Mutating an antibody Fv against the copper chaperone CopZ

The target is the bacterial copper chaperone CopZ: MEKVKLNVKGMSCQHCVKAVESALEAIDGVSSVKVKLSSGTAVVLYDGAKTNVGALKAAINAQGYQAE

The starting Fv, numbered sequentially along each chain: VH: QVQLVQSGAELKKPGSSVKVSCKASGYIDEFMSINWVKQAPGQGLEWIGRIYLDDGRTHYNQDFKDKATLTVDKSTNTAYMELSSLRSEDTAVYYCARTERRGLYDWGQGTLVTVSS VL: DIQMTQSPSTLSASVGDRVTITCKASENIGSRLSWYQQKPGKAPKLLIYGGSNLHTGVPSRFSGSGSGTDFTLTISSLQPDDFATYYCGQARKLPYTFGQGTKVEVK

Folding the sequences together gives this model.
Amino acid sequence: MEKVKLNVKGMSCQHCVKAVESALEAIDGVSSVKVKLSSGTAVVLYDGAKTNVGALKAAINAQGYQAE
Amino acid sequence: QVQLVQSGAELKKPGSSVKVSCKASGYIDEFMSINWVKQAPGQGLEWIGRIYLDDGRTHYNQDFKDKATLTVDKSTNTAYMELSSLRSEDTAVYYCARTERRGLYDWGQGTLVTVSS
Amino acid sequence: DIQMTQSPSTLSASVGDRVTITCKASENIGSRLSWYQQKPGKAPKLLIYGGSNLHTGVPSRFSGSGSGTDFTLTISSLQPDDFATYYCGQARKLPYTFGQGTKVEVK
């Protein structure tokens, strides 16, 4: 299991938080997701054999937010 | 290892409310979330929602959004579920359970809530 | 919501039998399926996570297989301790949902 903290720009409400959480949780290999609106961050626990940080960022971008 | 200990059985009248507790002990991290699961007598399992212990953020099953309210007391690592406007169909055993690797790994012993007039 | 359909609902078996329980998801859930065992008056207990991973302390006669929509729990040689109700549960998306259960009882 690997852990990454991503900065997510453009989240302005709890609906945005839930959308990002749902998109990340849908990725095969993602074990745990925690998105915080106040700090604009997403912390993800994942299986590096099944996914990677690039795929996590792409899922956030697909929701209309910028991940760093 | 995490242990979950729930509050005792409750006998309630229709229209009242009840608050069930679930105390977590052992290793607790930032991903610690407590799920609540309903099991009516002789029935299967129904997920109510979950709450993160560190910041109290919640996710609800839409079917329970107006019935259940989840809260936490971080200082005691205790999650709470309050059921409002109790009706006879709310009679069930309610479990708390910890999520890990997308499964419910550690379960509380269950709390029987009985609603009768 | 993702519907989980277990079969059979009830299964009569003898000690030593090979027992197979199936679980079908209404949409692709990848490998995000768990199996639980429950005995009367007790909380459910995790057996299998991620479709096929044996939880710590679970006897090796239990195994899980499948991915996508079709999943199977197998008990290779049924023991007296295995008479119980079994549930599958998906954690692909919220709300988490469970199968209706399979009661394994003495023949």

All structures and binding outcomes here are computed predictions, not experimental measurements.

Step 1 makes heavy-chain Y52F + light-chain R32K, and predicted binding is reduced. Neither design settles into a reliable pose, so contacts cannot explain the difference. The starting Fv remains the current lead.

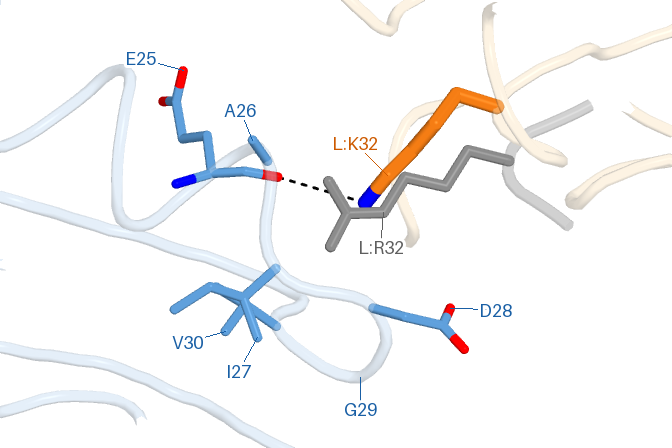
Light-chain R32K beside target residues Glu25 to Val30, with the old side chain gray, the new one orange and the target blue. Here and below, any dashes link polar atoms that lie close in one sampled model; a bond that most other predictions lack is treated as absent in the text.

Step 2, heavy-chain R57S + R101S with light-chain N53T + R92K, underperforms in silico. Again there is no dependable pose to interpret, and the mutations are dropped.

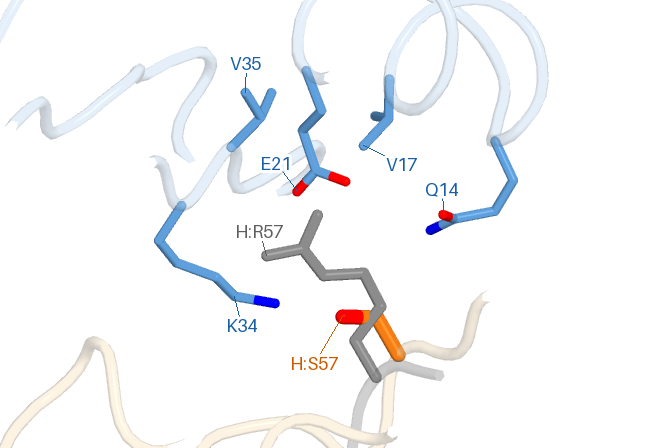
Heavy-chain R57S with target Gln14, Val17, Glu21, Lys34 and Val35.

Step 3 introduces heavy-chain Y52D + R102M, and computed binding goes up. A defined pose emerges. Asp52 in CDR-H2 forms a salt bridge with target Lys34, though it lies near the like charge of target Glu21, while Met102 in CDR-H3 grazes target Val30 and Ser31. The charge pair may help anchor the Fv, but either mutation could be responsible. This becomes the current lead.

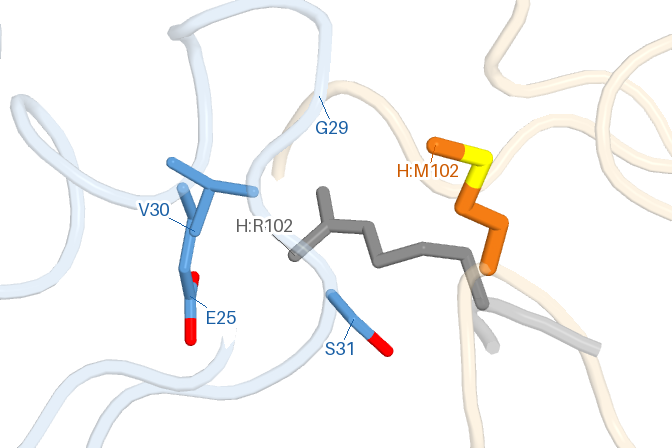
Heavy-chain R102M with target Glu25, Gly29, Val30 and Ser31.

In step 4, heavy-chain R57L makes the modelled interaction much stronger. Arg57 paired with target Glu21 and hydrogen-bonded to the target's Val35 backbone, but sat close to the positive target Lys34. Leu57 instead packs against target Lys18. Heavy-chain Arg50 and His59 now engage Glu21, and heavy-chain Asp54 trades its salt bridge with target Lys36 for packing on Lys34. Leucine probably relieves repulsion while its neighbors take over the polar work. It is kept.

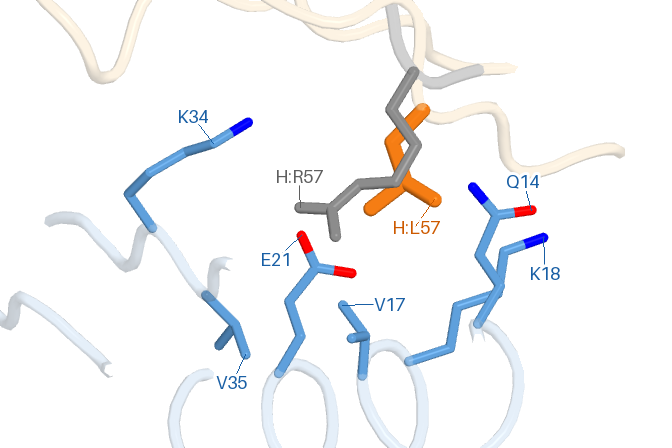
Heavy-chain R57L with target Gln14, Lys18, Glu21 and Lys34.

Step 5, heavy-chain F31Q + D52W + D55Q + H59D, is strongly disfavored by the calculation. In the current lead, Phe31 of CDR-H1 lies on target strand residues Ser32, Val33, Lys34, Val43 and Leu45. Asp52 and Asp55 pair with Lys34, and His59 bonds to Glu21. The variant removes all these side chains and has no reliable pose, so no single loss can be blamed.

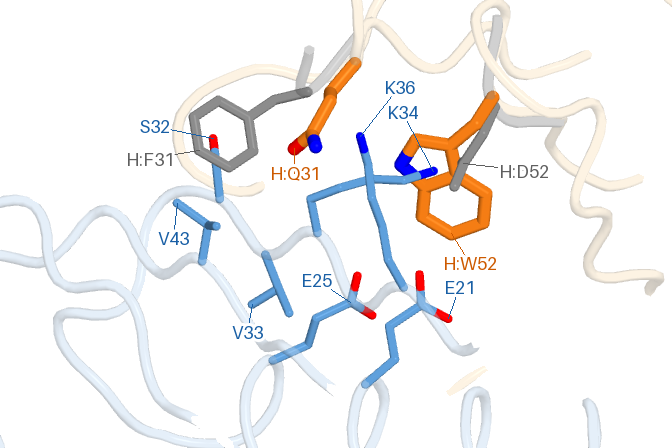
Heavy-chain F31Q + D52W, laid onto the earlier pose, with target Glu21, Ser32, Lys34 and Val43.

With heavy-chain R101N + light-chain G30D in step 6, computed binding drops sharply. Arg101 only brushed target Met1 and Ser31, and Gly30 brushed target Asp28. The pose is now uncertain, but placing an aspartate beside Asp28 plausibly creates repulsion.

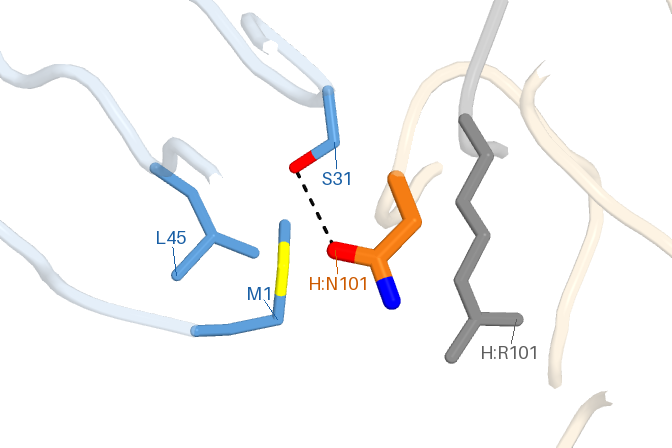
Heavy-chain R101N with target Met1, Ser31 and Leu45.

Step 7 tries heavy-chain D52N + R101Y, and predicted binding is greatly reduced. Tyr101 packs on target Met1 and Ser31 and hydrogen-bonds to target Lys50. However, neutral Asn52 loses the salt bridge to target Lys34, and heavy-chain Asp54 stops packing there. The losses around Lys34 may outweigh the new contacts.

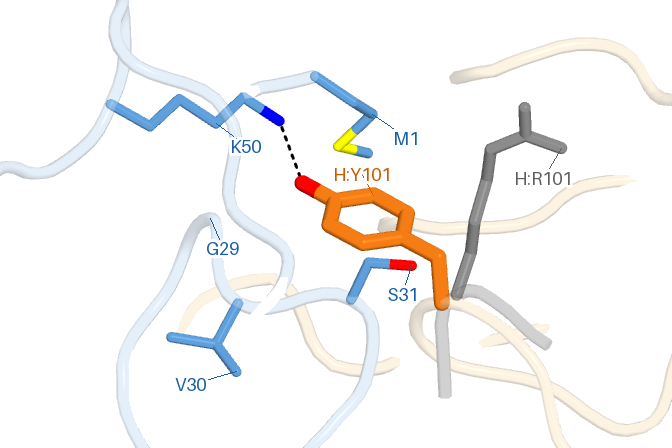
Heavy-chain R101Y with target Met1, Ser31 and Lys50.

Step 8, light-chain G30E + R92I, underperforms badly in silico and yields no trustworthy pose. It again puts an acid near target Asp28, and it removes Arg92 of CDR-L3, which packed on target Ala26. Either could be costly.

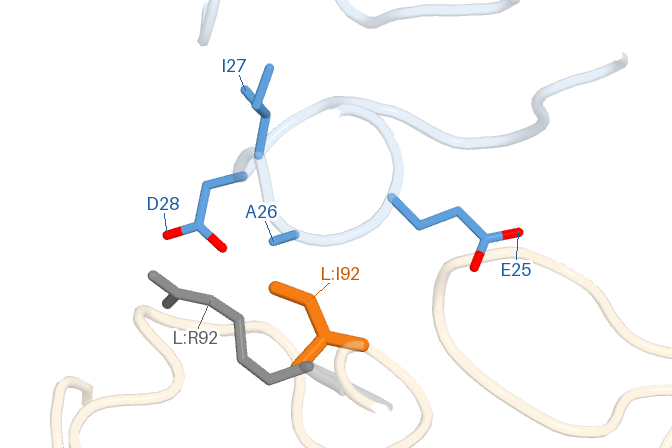
Light-chain R92I, laid onto the earlier pose, with target residues Glu25 to Asp28.

Step 9 makes light-chain R92V alone, and the modelled interaction gets much weaker. Valine scarcely reaches target Glu25 and Ala26. New contacts, from heavy-chain Phe31 to target Lys3 and from light-chain Arg32 to the Ala26 backbone, do not compensate. Position 92 seems to need a long side chain, perhaps a positive one, at this helix end.

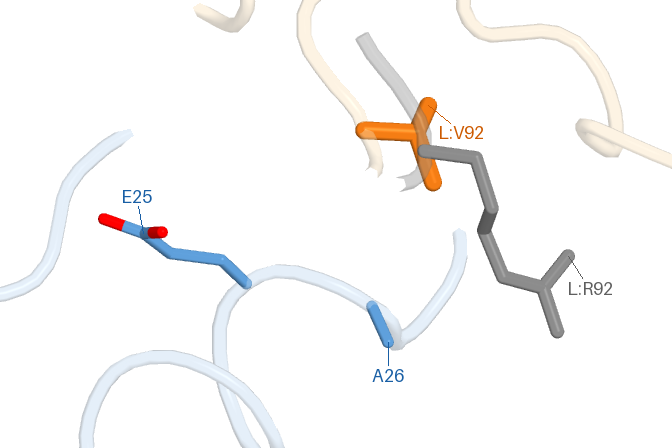
Light-chain R92V with target Glu25 and Ala26.

Step 10, light-chain G30V + R32K, is favored by the calculation. Val30 in CDR-L1 packs against target Asp28, which glycine hardly touched. Lys32 gives up arginine's salt bridge to Asp28 but keeps the hydrogen bonds to the target backbone at Glu25, Ile27 and Val30. Added packing may explain the gain, though neither mutation is tested alone. Both enter the current lead, although R32K was part of the losing pair in step 1.

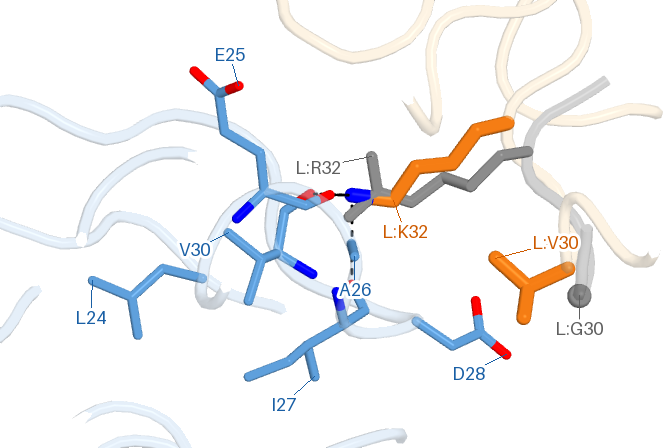
Light-chain G30V + R32K with target Glu25, Ile27, Asp28 and Val30.

In step 11, heavy-chain R50Q sends computed binding far down. Arg50 in CDR-H2 bridged target Glu21 and Glu25, which lie on one face of a helix. Glutamine cannot form salt bridges, and the pose becomes unreliable, suggesting that this charge is an anchor.

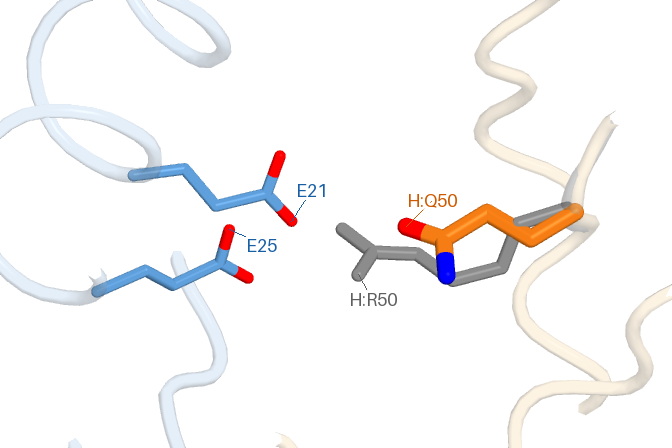
Heavy-chain R50Q, laid onto the earlier pose, with target Glu21 and Glu25.

Step 12 combines heavy-chain L57H + R101H with light-chain V30G + K32R, and predicted binding is much reduced. It undoes step 10, replaces the leucine packed on target Gln14 and Lys18, and changes the lightly engaged Arg101. Without a clear pose, these effects cannot be separated.

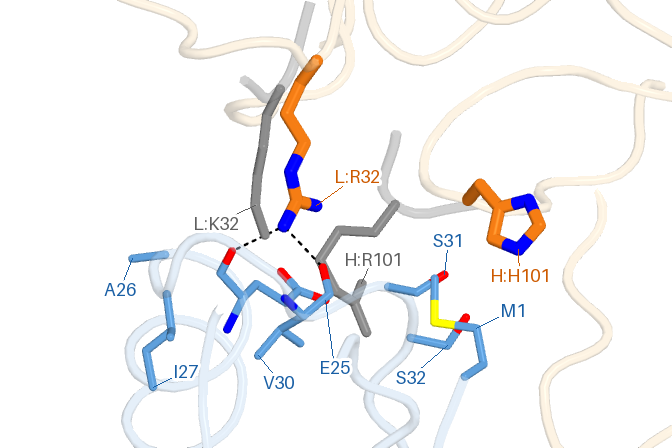
Light-chain K32R and heavy-chain R101H with target Met1, Glu25, Ile27, Val30 and Ser31.

Step 13, heavy-chain F31Y, is heavily disfavored by the calculation. Tyr31 packs on target Lys34, Lys36 and Val43 and makes a backbone hydrogen bond to Lys34, but leaves target Ser32, Val33 and Leu45. Heavy-chain Asp54 also loses its salt bridge to Lys34. The added hydroxyl probably fits poorly on the partly hydrophobic patch and displaces the ring.

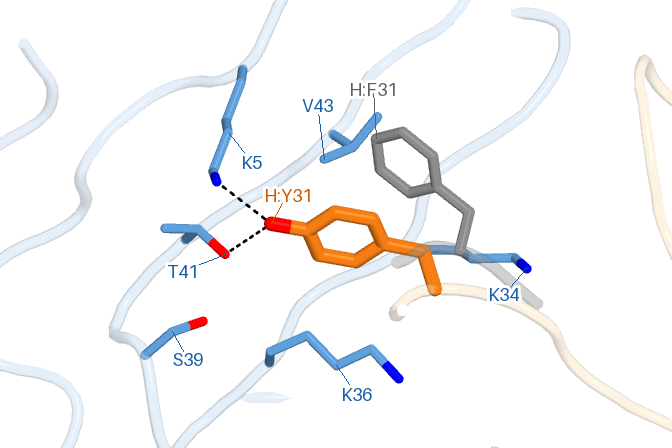
Heavy-chain F31Y, with the old binder laid onto the new pose, and target Lys34, Lys36 and Val43.

Step 14, heavy-chain S33K + R101E with light-chain H55K + R92K, outperforms in silico. Lys33 hydrogen-bonds to the target's Val33 backbone, where serine had no steady contact. Glu101 bonds to target Ser31, which arginine only skimmed. Lys92 loses a backbone hydrogen bond to target Ala26 but still packs there, and position 55 makes no lasting contact before or after.

Nearby, light-chain Ser31 gains hydrogen bonds to target Asp28 and Lys50, light-chain Lys32 packs on Ala26, and heavy-chain Asp52 no longer crowds target Glu21. The new polar contacts may drive the gain, but the credit cannot be divided. All four mutations join the current lead.

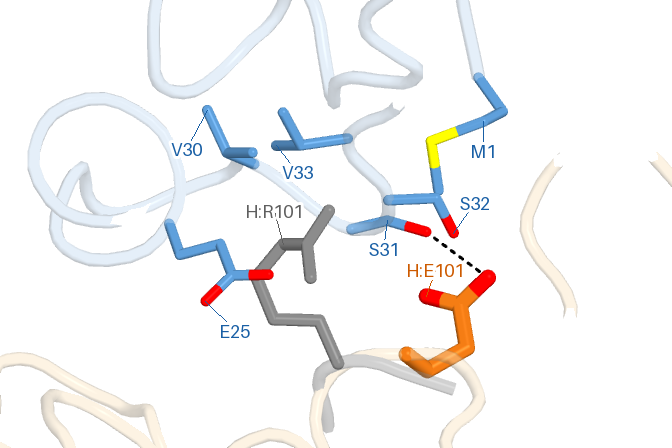
Heavy-chain R101E with target Met1, Ser31, Ser32 and Val33.

With heavy-chain D54E + light-chain S31Y in step 15, the modelled interaction gets far weaker. Glu54 keeps the salt bridge to target Lys34 but loses the packing. Tyr31 just grazes target Asp28 and forfeits serine's hydrogen bonds to Asp28 and Lys50. One or both sites may need the shorter side chain.

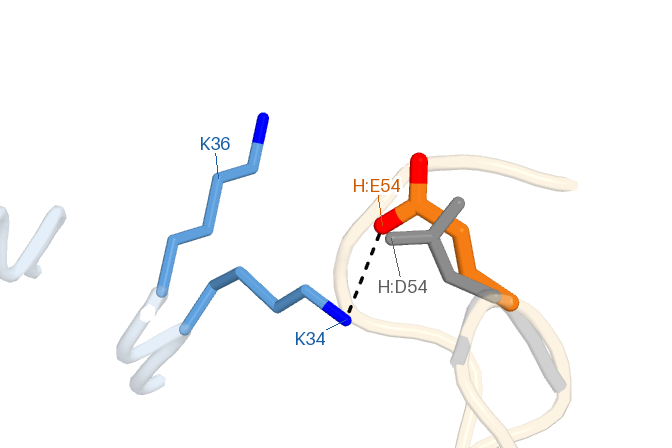
Heavy-chain D54E with target Lys34 and Lys36.

Step 16 makes heavy-chain F31L + D52E + D54S + L57D, and computed binding falls steeply. Leu31 covers only target Lys34 and Val43. Glu52 and Ser54 lack the aspartates' salt bridges to Lys34. Asp57 supplies a replacement but loses leucine's packing, and it joins Glu52 near the negative target Glu21, whose bridge to heavy-chain Arg50 disappears. Heavy-chain Glu101 and Met102 gain backbone hydrogen bonds with target Ser31, apparently too little to offset the lost packing and added repulsion.

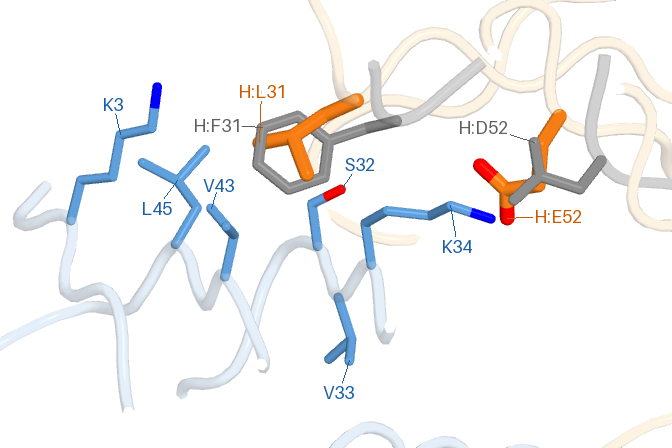
Heavy-chain F31L + D52E with target Ser32, Val33, Lys34, Val43 and Leu45.

The best design is the lead from step 14, with a confidently modelled interface and far better predicted binding than the start. It carries heavy-chain S33K + Y52D + R57L + R101E + R102M and light-chain G30V + R32K + H55K + R92K: VH: QVQLVQSGAELKKPGSSVKVSCKASGYIDEFMKINWVKQAPGQGLEWIGRIDLDDGLTHYNQDFKDKATLTVDKSTNTAYMELSSLRSEDTAVYYCARTEEMGLYDWGQGTLVTVSS VL: DIQMTQSPSTLSASVGDRVTITCKASENIVSKLSWYQQKPGKAPKLLIYGGSNLKTGVPSRFSGSGSGTDFTLTISSLQPDDFATYYCGQAKKLPYTFGQGTKVEVK

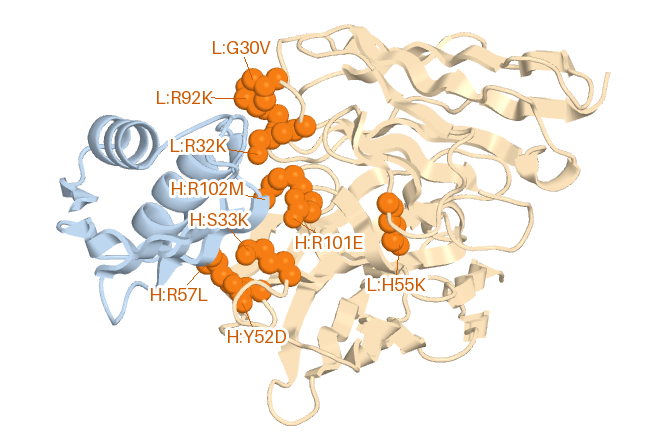
The whole final complex, with the target pale blue, the binder pale orange and the mutated side chains as orange spheres.

Against CopZ, the predictions favor matching each patch separately. On the heavy chain, they favor Arg50 facing target Glu21 and Glu25, Leu57 against target Gln14 and Lys18, and Phe31 across the target strands. Changes at each of these positions alone have large computed effects. Support comes from heavy-chain aspartates 52, 54 and 55 around target Lys34, and from heavy-chain Lys33, His59 and Glu101 as hydrogen-bonding partners. On the light chain, they favor nonpolar Val30 and small, polar Ser31 beside target Asp28, Lys32 against the target backbone, and a long basic residue at 92 by target Ala26.

The predictions disfavor tyrosine at heavy-chain 31, glutamine at heavy-chain 50, arginine at heavy-chain 57 and valine at light-chain 92. Less certainly, since the evidence comes from combined mutations, they argue against acids at light-chain 30, extra negative charge near target Glu21, and replacing the aspartates that hold target Lys34.